Side-chain changes in a minibinder against an ANTAR domain-containing protein from Actinomycetes

Target sequence: MAGQLQLALNSRIIIEQAKGILAERLRITPDEAFVTLRRYARDHNHPLTGLAGDVIHGTARITGDG

Starting binder sequence: SNEEIYEEIEELLKEAYEIAKELARETGDEKELEILQTFLILIEDDEFEIGYRVMREIAEEIKDEEVKERLEEILERVAELLEELSQ

Modelled complex:
């Protein structure tokens, strides 16, 4: 249980950071950035937190073309 | 599709959340309500495998057999969908 709580807090922080980066890069709102991230993660069966980490580190290629 | 599977998992886990929350409110179980707040964070962030395990632990501690059985039915379906995604 304690490990799951720590994971929840960490993943929220990472996702919030990625939302800000993606929102600025794509000229969209943070809410729209979250929907974009989640859709991409689900479409590619990729953990959302992992994708968010890739955005933060500049290793993800998420475009607004889709 | 994966999106449909994810949507079903999300809906099922939110149903489990409402069931467990109502019971925790009825029994005044404030610790359980705090755990459920963390559970919602997990679901909002698509951490469904972790969320599943948290809800499993919640269901294991429930004394009300009717509520426990309903949660276990929901979780069994969630486990099936999670397995489908892992293939």
């Amino acid at each position: 249980m304690a490990g799951q709580l720590q994971l929840a807090l960490n993943s929220r922080i990472i996702i919030e950071q990625a939302k800000g980066i993606l929102a600025e890069r794509l000229r969209i709102t943070p809410d729209e950035a979250f929907v974009t991230l989640r859709r991409y993660a689900r479409d590619h069966n990729h953990p959302l937190t992992g994708l968010a980490g890739d955005v933060i580190h500049g290793t993800a290629r998420i475009t607004g073309d889709g | 599709s994966n999106e449909e599977i994810y949507e079903e998992i999300e809906e099922l886990l939110k149903e489990a959340y409402e069931i467990a929350k109502e019971l925790a409110r009825e029994t005044g179980d404030e610790k359980e309500l705090e755990i459920l707040q963390t559970f919602l964070i997990l679901i909002e962030d698509d951490e469904f495998e972790i969320g599943y395990r948290v809800m499993r632990e919640i269901a294991e501690e429930i004394k009300d057999e009717e509520v426990k059985e309903r949660l276990e039915e929901i979780l069994e379906r969630v486990a099936e969908l999670l397995e489908e995604l892992s293939q």

None of these binders has been made or assayed, and all structures and binding effects are computed predictions.

Round 1. Introducing E57I into the starting binder lowers its predicted affinity for the target. Glu57, in the binder's third helix, packs against Met1 of the target, and Ile57 does the same. A hydrophobic side chain might seem the better partner for methionine, but it gains no new contact, and the contacts do not explain the decline. The starting sequence remains the working design.

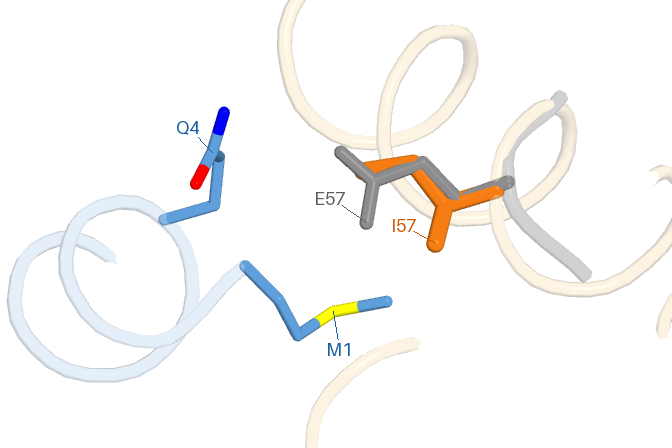
E57I near target Met1 and Gln4, with the old side chain in gray, the new one in orange and the target's residues in blue. The close-ups each come from a single predicted structure, whose polar contacts are dashed; the text follows the consensus of the predictions, so the two can differ.

Round 2. The complex between the target and the E47K variant is predicted to be weaker than that of the working design. Glu47, in the loop between the binder's second and third helices, hydrogen-bonds to target Thr49. Lys47 loses this bond and rests against target Ser11, while binder Ile35 loses its contact with target Met1. The site probably favors a hydrogen-bond acceptor, which lysine's side chain is not. The change is dropped.

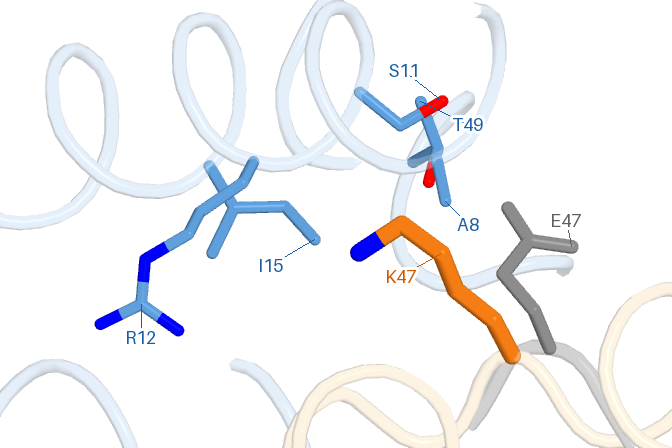
E47K with target Ala8, Ser11, Arg12, Ile15 and Thr49.

Round 3. E7D is a probable impairment to binding in the prediction. Glu7, in the binder's first helix, only grazes target Arg42, whereas Asp7 forms a salt bridge with it. The contacts therefore do not account for the result, although aspartate's lower helix propensity may contribute. Glu7 stays.

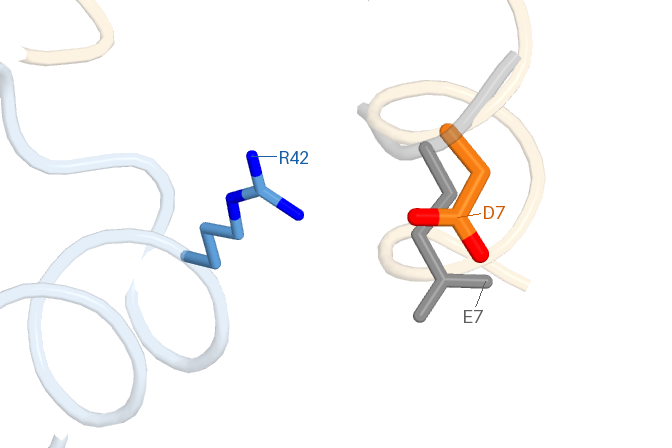
E7D beside target Arg42.

Round 4. The E3P/I41L variant is expected to leave the binder about as able to bind the target as before. Glu3, at the start of the first helix, forms a salt bridge with target Arg42 but also lies near the like charge of target Asp43. Pro3 removes both attraction and repulsion and only brushes these residues. In the second helix, Ile41 packs against target Ala8 and Arg12, while Leu41 keeps only the Arg12 contact. The changes may be individually neutral or may offset each other, and neither is adopted.

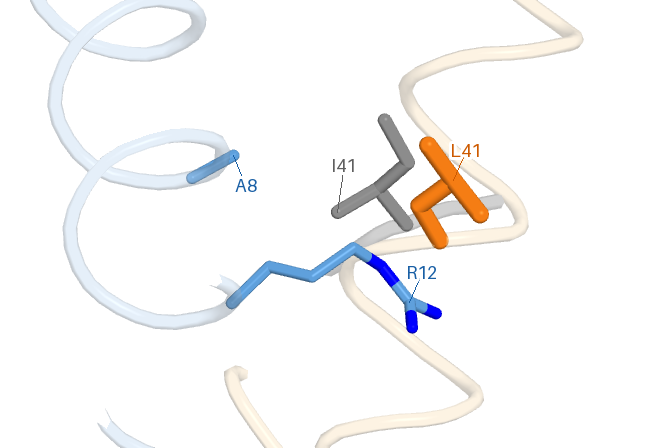
I41L with target Ala8 and Arg12.

Round 5. Predicted binding with E44L/D46Q worsens sharply. In the working design, Glu44 of the second helix forms a salt bridge with target Arg12. Asp46, in the following loop, forms one with target Arg42 and packs against target Arg38 and Leu48. The variant cannot be placed reliably on the target, so its contacts are unknown. Removing negative charge opposite these arginines is a plausible cause, but the changes cannot be judged separately. Both are discarded.

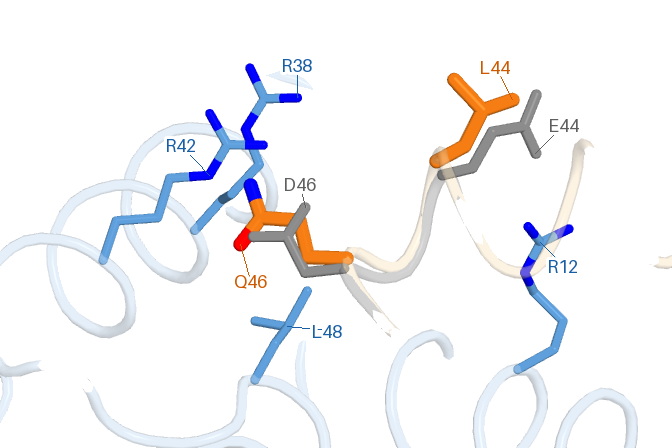
E44L/D46Q laid onto the earlier design's pose, with target Arg12, Arg38, Arg42 and Leu48.

Round 6. Introducing E3D/E57N greatly reduces the binder's predicted affinity. The changes shorten the binder side chains that pair with target Arg42 and pack on target Met1, respectively, and no dependable binding geometry emerges. Aspartate retains the charge near target Asp43, and asparagine is a poor helix former with little nonpolar surface to offer methionine. Either could matter, and the working design keeps both glutamates.

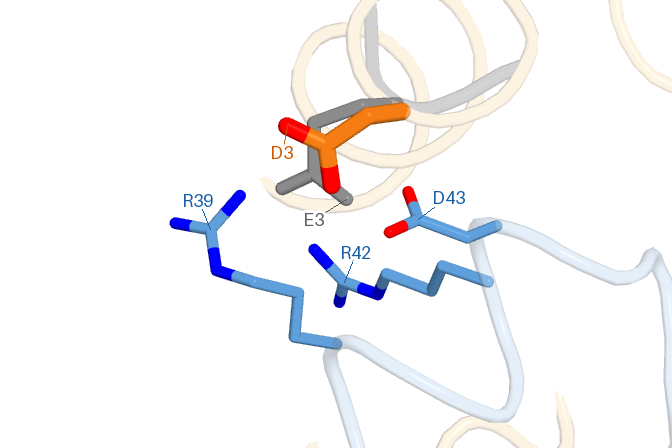
E3D with target Arg39, Arg42 and Asp43.

Round 7. The modelled complex with the E47D/F48W variant is far weaker than that of the working design. Glu47 supplies the hydrogen bond to target Thr49, while Phe48, in the binder's third helix, has only marginal contact with target Arg42. The variant's position on the target is uncertain. Aspartate may be too short to reach Thr49, or tryptophan too bulky for its surroundings, but neither explanation is isolated. The pair is not retained.

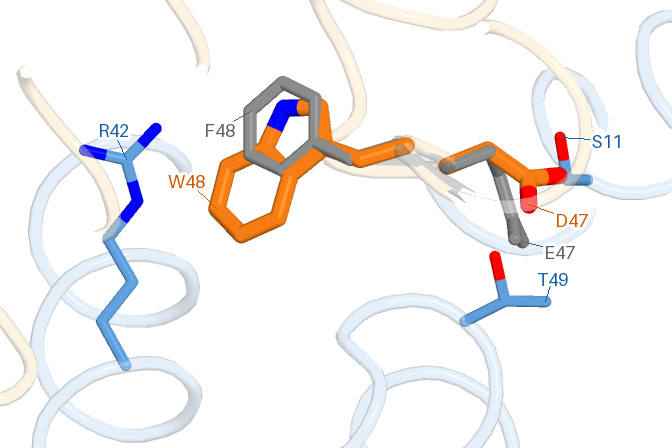
E47D/F48W laid onto the earlier design's pose, with target Ser11, Arg42 and Thr49.

Round 8. I35S/E57T is a probable improvement in computed binding. Ile35, in the second helix, and Glu57 both pack against target Met1. Thr57 maintains that contact, while the smaller Ser35 barely reaches it. Elsewhere, binder Thr38 gains packing against target Gln4, and binder Asp45 against target Arg12. Less bulk around Met1 may let the second helix settle closer to the target, although neither change can be credited alone. This variant becomes the working design.

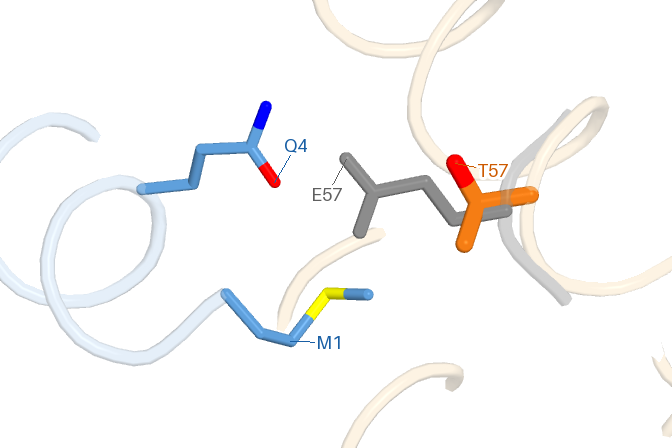
E57T near target Met1 and Gln4.

Round 9. The N2F variant is predicted to leave the binder better able to bind the target. Asn2, at the start of the first helix, lies at the fringe of target Arg42, Asp43 and Asn45, whereas Phe2 packs against Asn45. Binder Tyr6 also gains packing on that asparagine, and binder Glu47 gains a hydrogen bond to target Ser11. The broad aromatic ring probably covers this target loop better than a small amide does. N2F is carried forward.

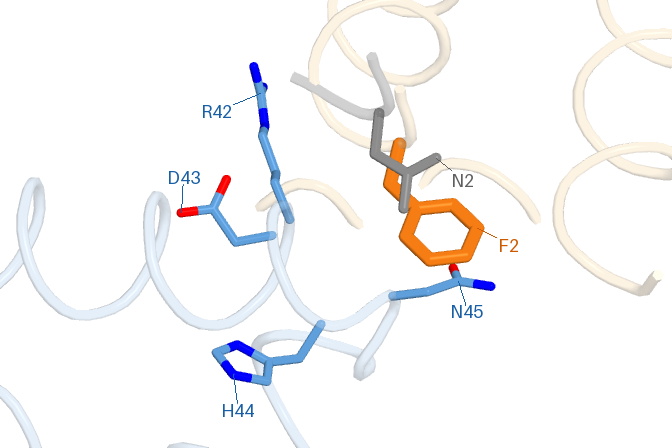
N2F with target Arg42, Asp43, His44 and Asn45.

Round 10. Predicted binding with E3P/I50L improves. Glu3 packs and pairs with target Arg42, still close to the negative charge of target Asp43. Pro3 gives up the salt bridge and packs against Asp43 without repulsion, in the first turn of a helix, where proline is usually well tolerated. In the third helix, Ile50 has no persistent target contact, and Leu50 just reaches target Leu7. Charge relief may contribute, but E3P gave no net predicted gain alongside I41L in round 4, so the credit stays with the pair. Both changes enter the working design.

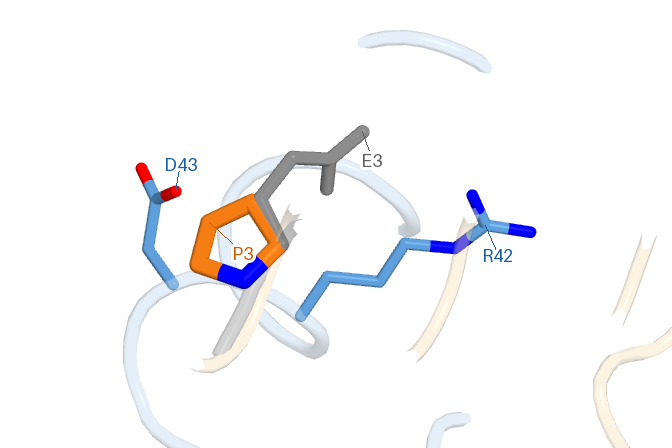
E3P beside target Arg42 and Asp43.

Round 11. Introducing D45N leaves predicted affinity essentially unchanged. Asp45, at the end of the second helix, packs against target Arg12 and Ile15 and forms a salt bridge with Arg12. The binder's new Asn45 keeps only the Ile15 contact, and neighboring Glu44 also loses its salt bridge to Arg12. These ion pairs appear dispensable in this design, perhaps because pairing charges offsets little more than the cost of removing their water. Asp45 is retained.

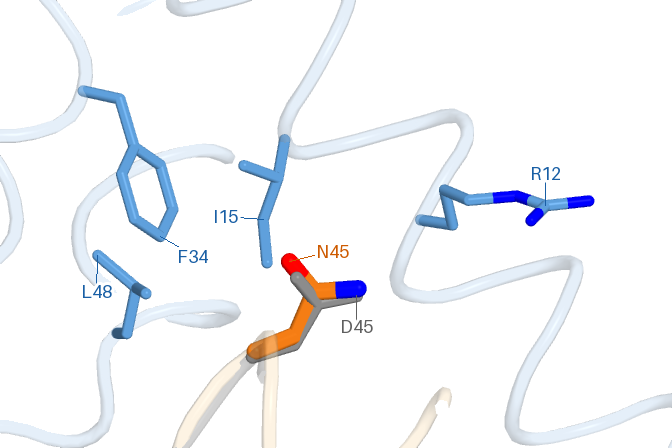
D45N with target Arg12, Ile15, Phe34 and Leu48.

Round 12. The complex with the T38V variant is predicted to be about as tight as that of the working design. In the second helix, Thr38 and Val38 both pack against target Gln4 and Leu5, although the variant loses the contact between binder Thr57 and target Met1. The two side chains are similarly branched and sized, which suggests that shape matters more here than the hydroxyl. Thr38 stays.

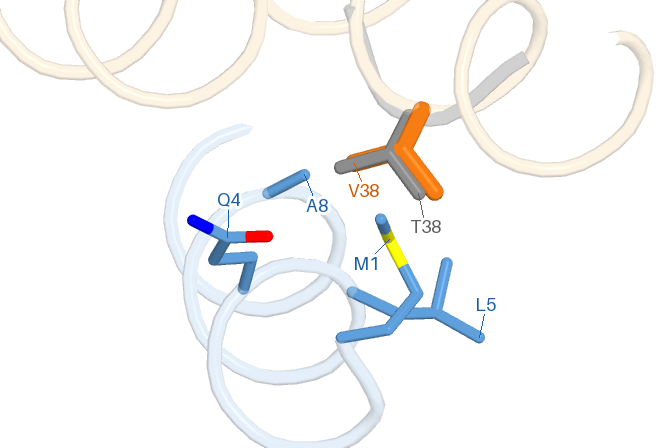
T38V with target Met1, Gln4, Leu5 and Ala8.

Round 13. S86A is a probable wash for computed binding. Position 86 lies at the end of the binder's fourth helix, and neither serine nor alanine makes lasting contact with the target, consistent with the lack of effect. The change is not adopted.

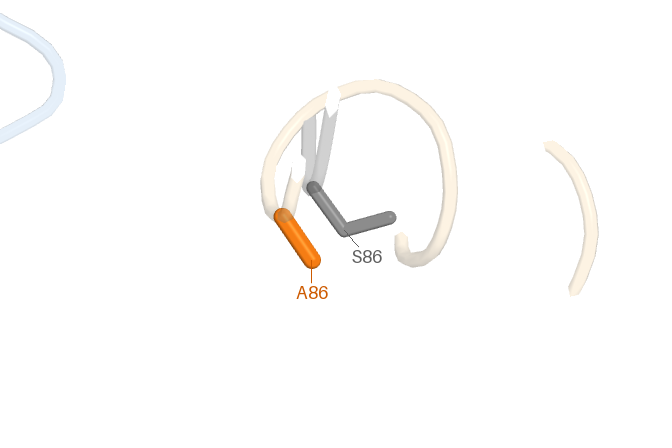
S86A, with no target residue close enough to be drawn.

Round 14. The D45N/E60R variant is expected to bind the target about as well as the working design. As in round 11, binder residue 45 keeps its packing on target Ile15, while both it and Glu44 lose their salt bridges to target Arg12. Position 60, in the third helix, stays clear of the target with either charge. The working design is unchanged.

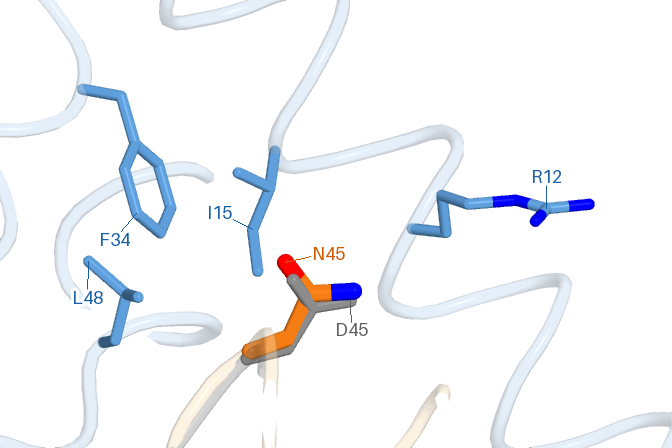
D45N from the D45N/E60R variant, with target Arg12, Ile15, Phe34 and Leu48.

Round 15. Predicted binding with D45N/I62L holds. D45N again preserves the contact with target Ile15 at the expense of the ion pairs with target Arg12. Position 62, in the loop after the binder's third helix, engages the target as neither isoleucine nor leucine. Neither change is kept.

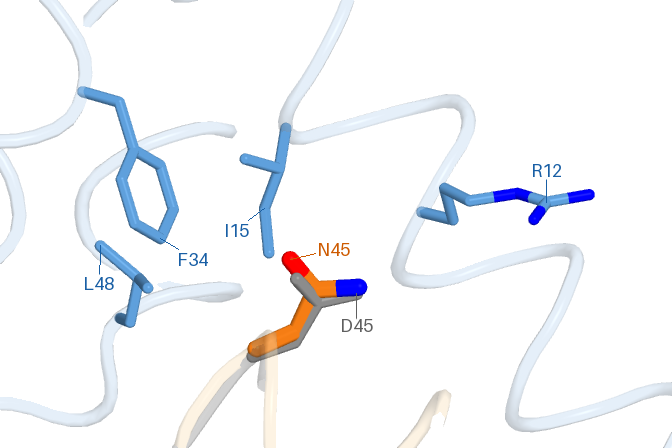
D45N from the D45N/I62L variant, with target Arg12, Ile15, Phe34 and Leu48.

Round 16. Introducing D45N/D64S has little effect on predicted affinity. The Arg12 salt bridges are once more lost and the Ile15 packing survives. Asp64 sits in the same binder loop as Ile62, and neither it nor Ser64 contacts the target consistently, so removing this charge appears to matter little. The pair is set aside.

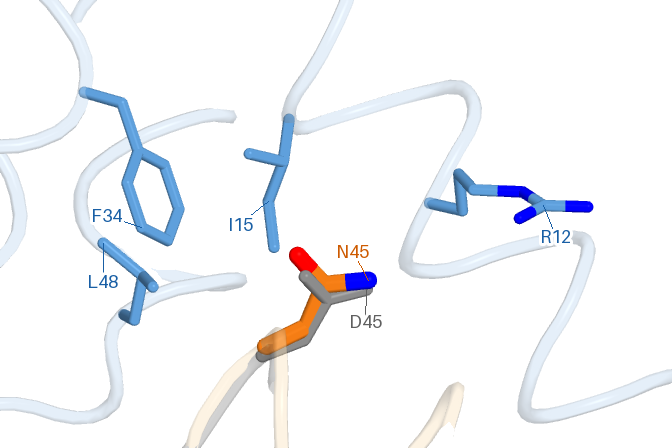
D45N from the D45N/D64S variant, with target Arg12, Ile15, Phe34 and Leu48.

Round 17. The modelled complex with the E73A variant is about as tight as that of the working design. Glu73, in the fourth helix, has no sustained target contact, and Ala73 adds none. Glu73 is retained.

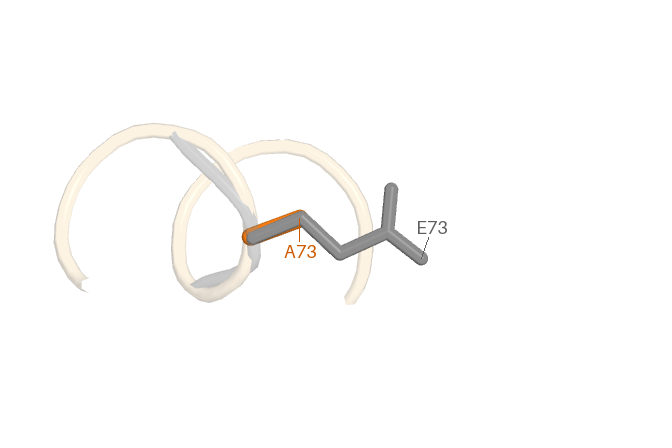
E73A, with no target residue close enough to be drawn.

The best design overall is that of round 10, which carries N2F/E3P/I35S/I50L/E57T. It is predicted to bind far better than the starting binder, and its interface is modelled with confidence.

Final binder sequence: SFPEIYEEIEELLKEAYEIAKELARETGDEKELESLQTFLILIEDDEFELGYRVMRTIAEEIKDEEVKERLEEILERVAELLEELSQ

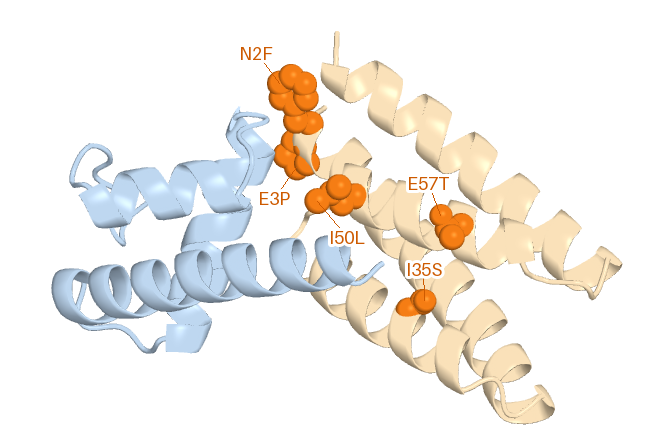
The whole final complex, with the target in pale blue, the binder in pale orange and the side chains that differ from the start as orange spheres.

For this target, the predictions favor acidic side chains facing its Arg38 and Arg42. Binder Glu10 pairs with both, and Asp46 pairs with Arg42 while packing on Arg38 and Leu48. Glutamate suits binder position 47, where it hydrogen-bonds to target Ser11 and Thr49. Binder Glu44 and Asp45 pair with target Arg12, but these salt bridges appear optional, and asparagine serves about equally at position 45 while still covering target Ile15.

Around target Asn45, the predictions favor aromatic packing from binder Phe2 and Tyr6, supported by hydrogen bonds from Tyr6 and through the backbone at binder Leu85. Uncharged Pro3 fits against target Asp43, with its benefit seen only together with Leu50. Along the target's N-terminal stretch, small polar Ser35 and Thr57 are favored as a pair beside Met1. Threonine or valine at binder position 38 covers target Gln4 and Leu5, while the hydrophobic Val54 meets Gln4, and Ile41 and Leu42 meet Ala8.

The predictions argue against lysine at binder position 47, isoleucine at 57 and aspartate at 7, and strongly against the combinations E44L/D46Q, E3D/E57N and E47D/F48W. The changes tried away from the interface, at positions 60, 62, 64, 73 and 86, offer no predicted gain.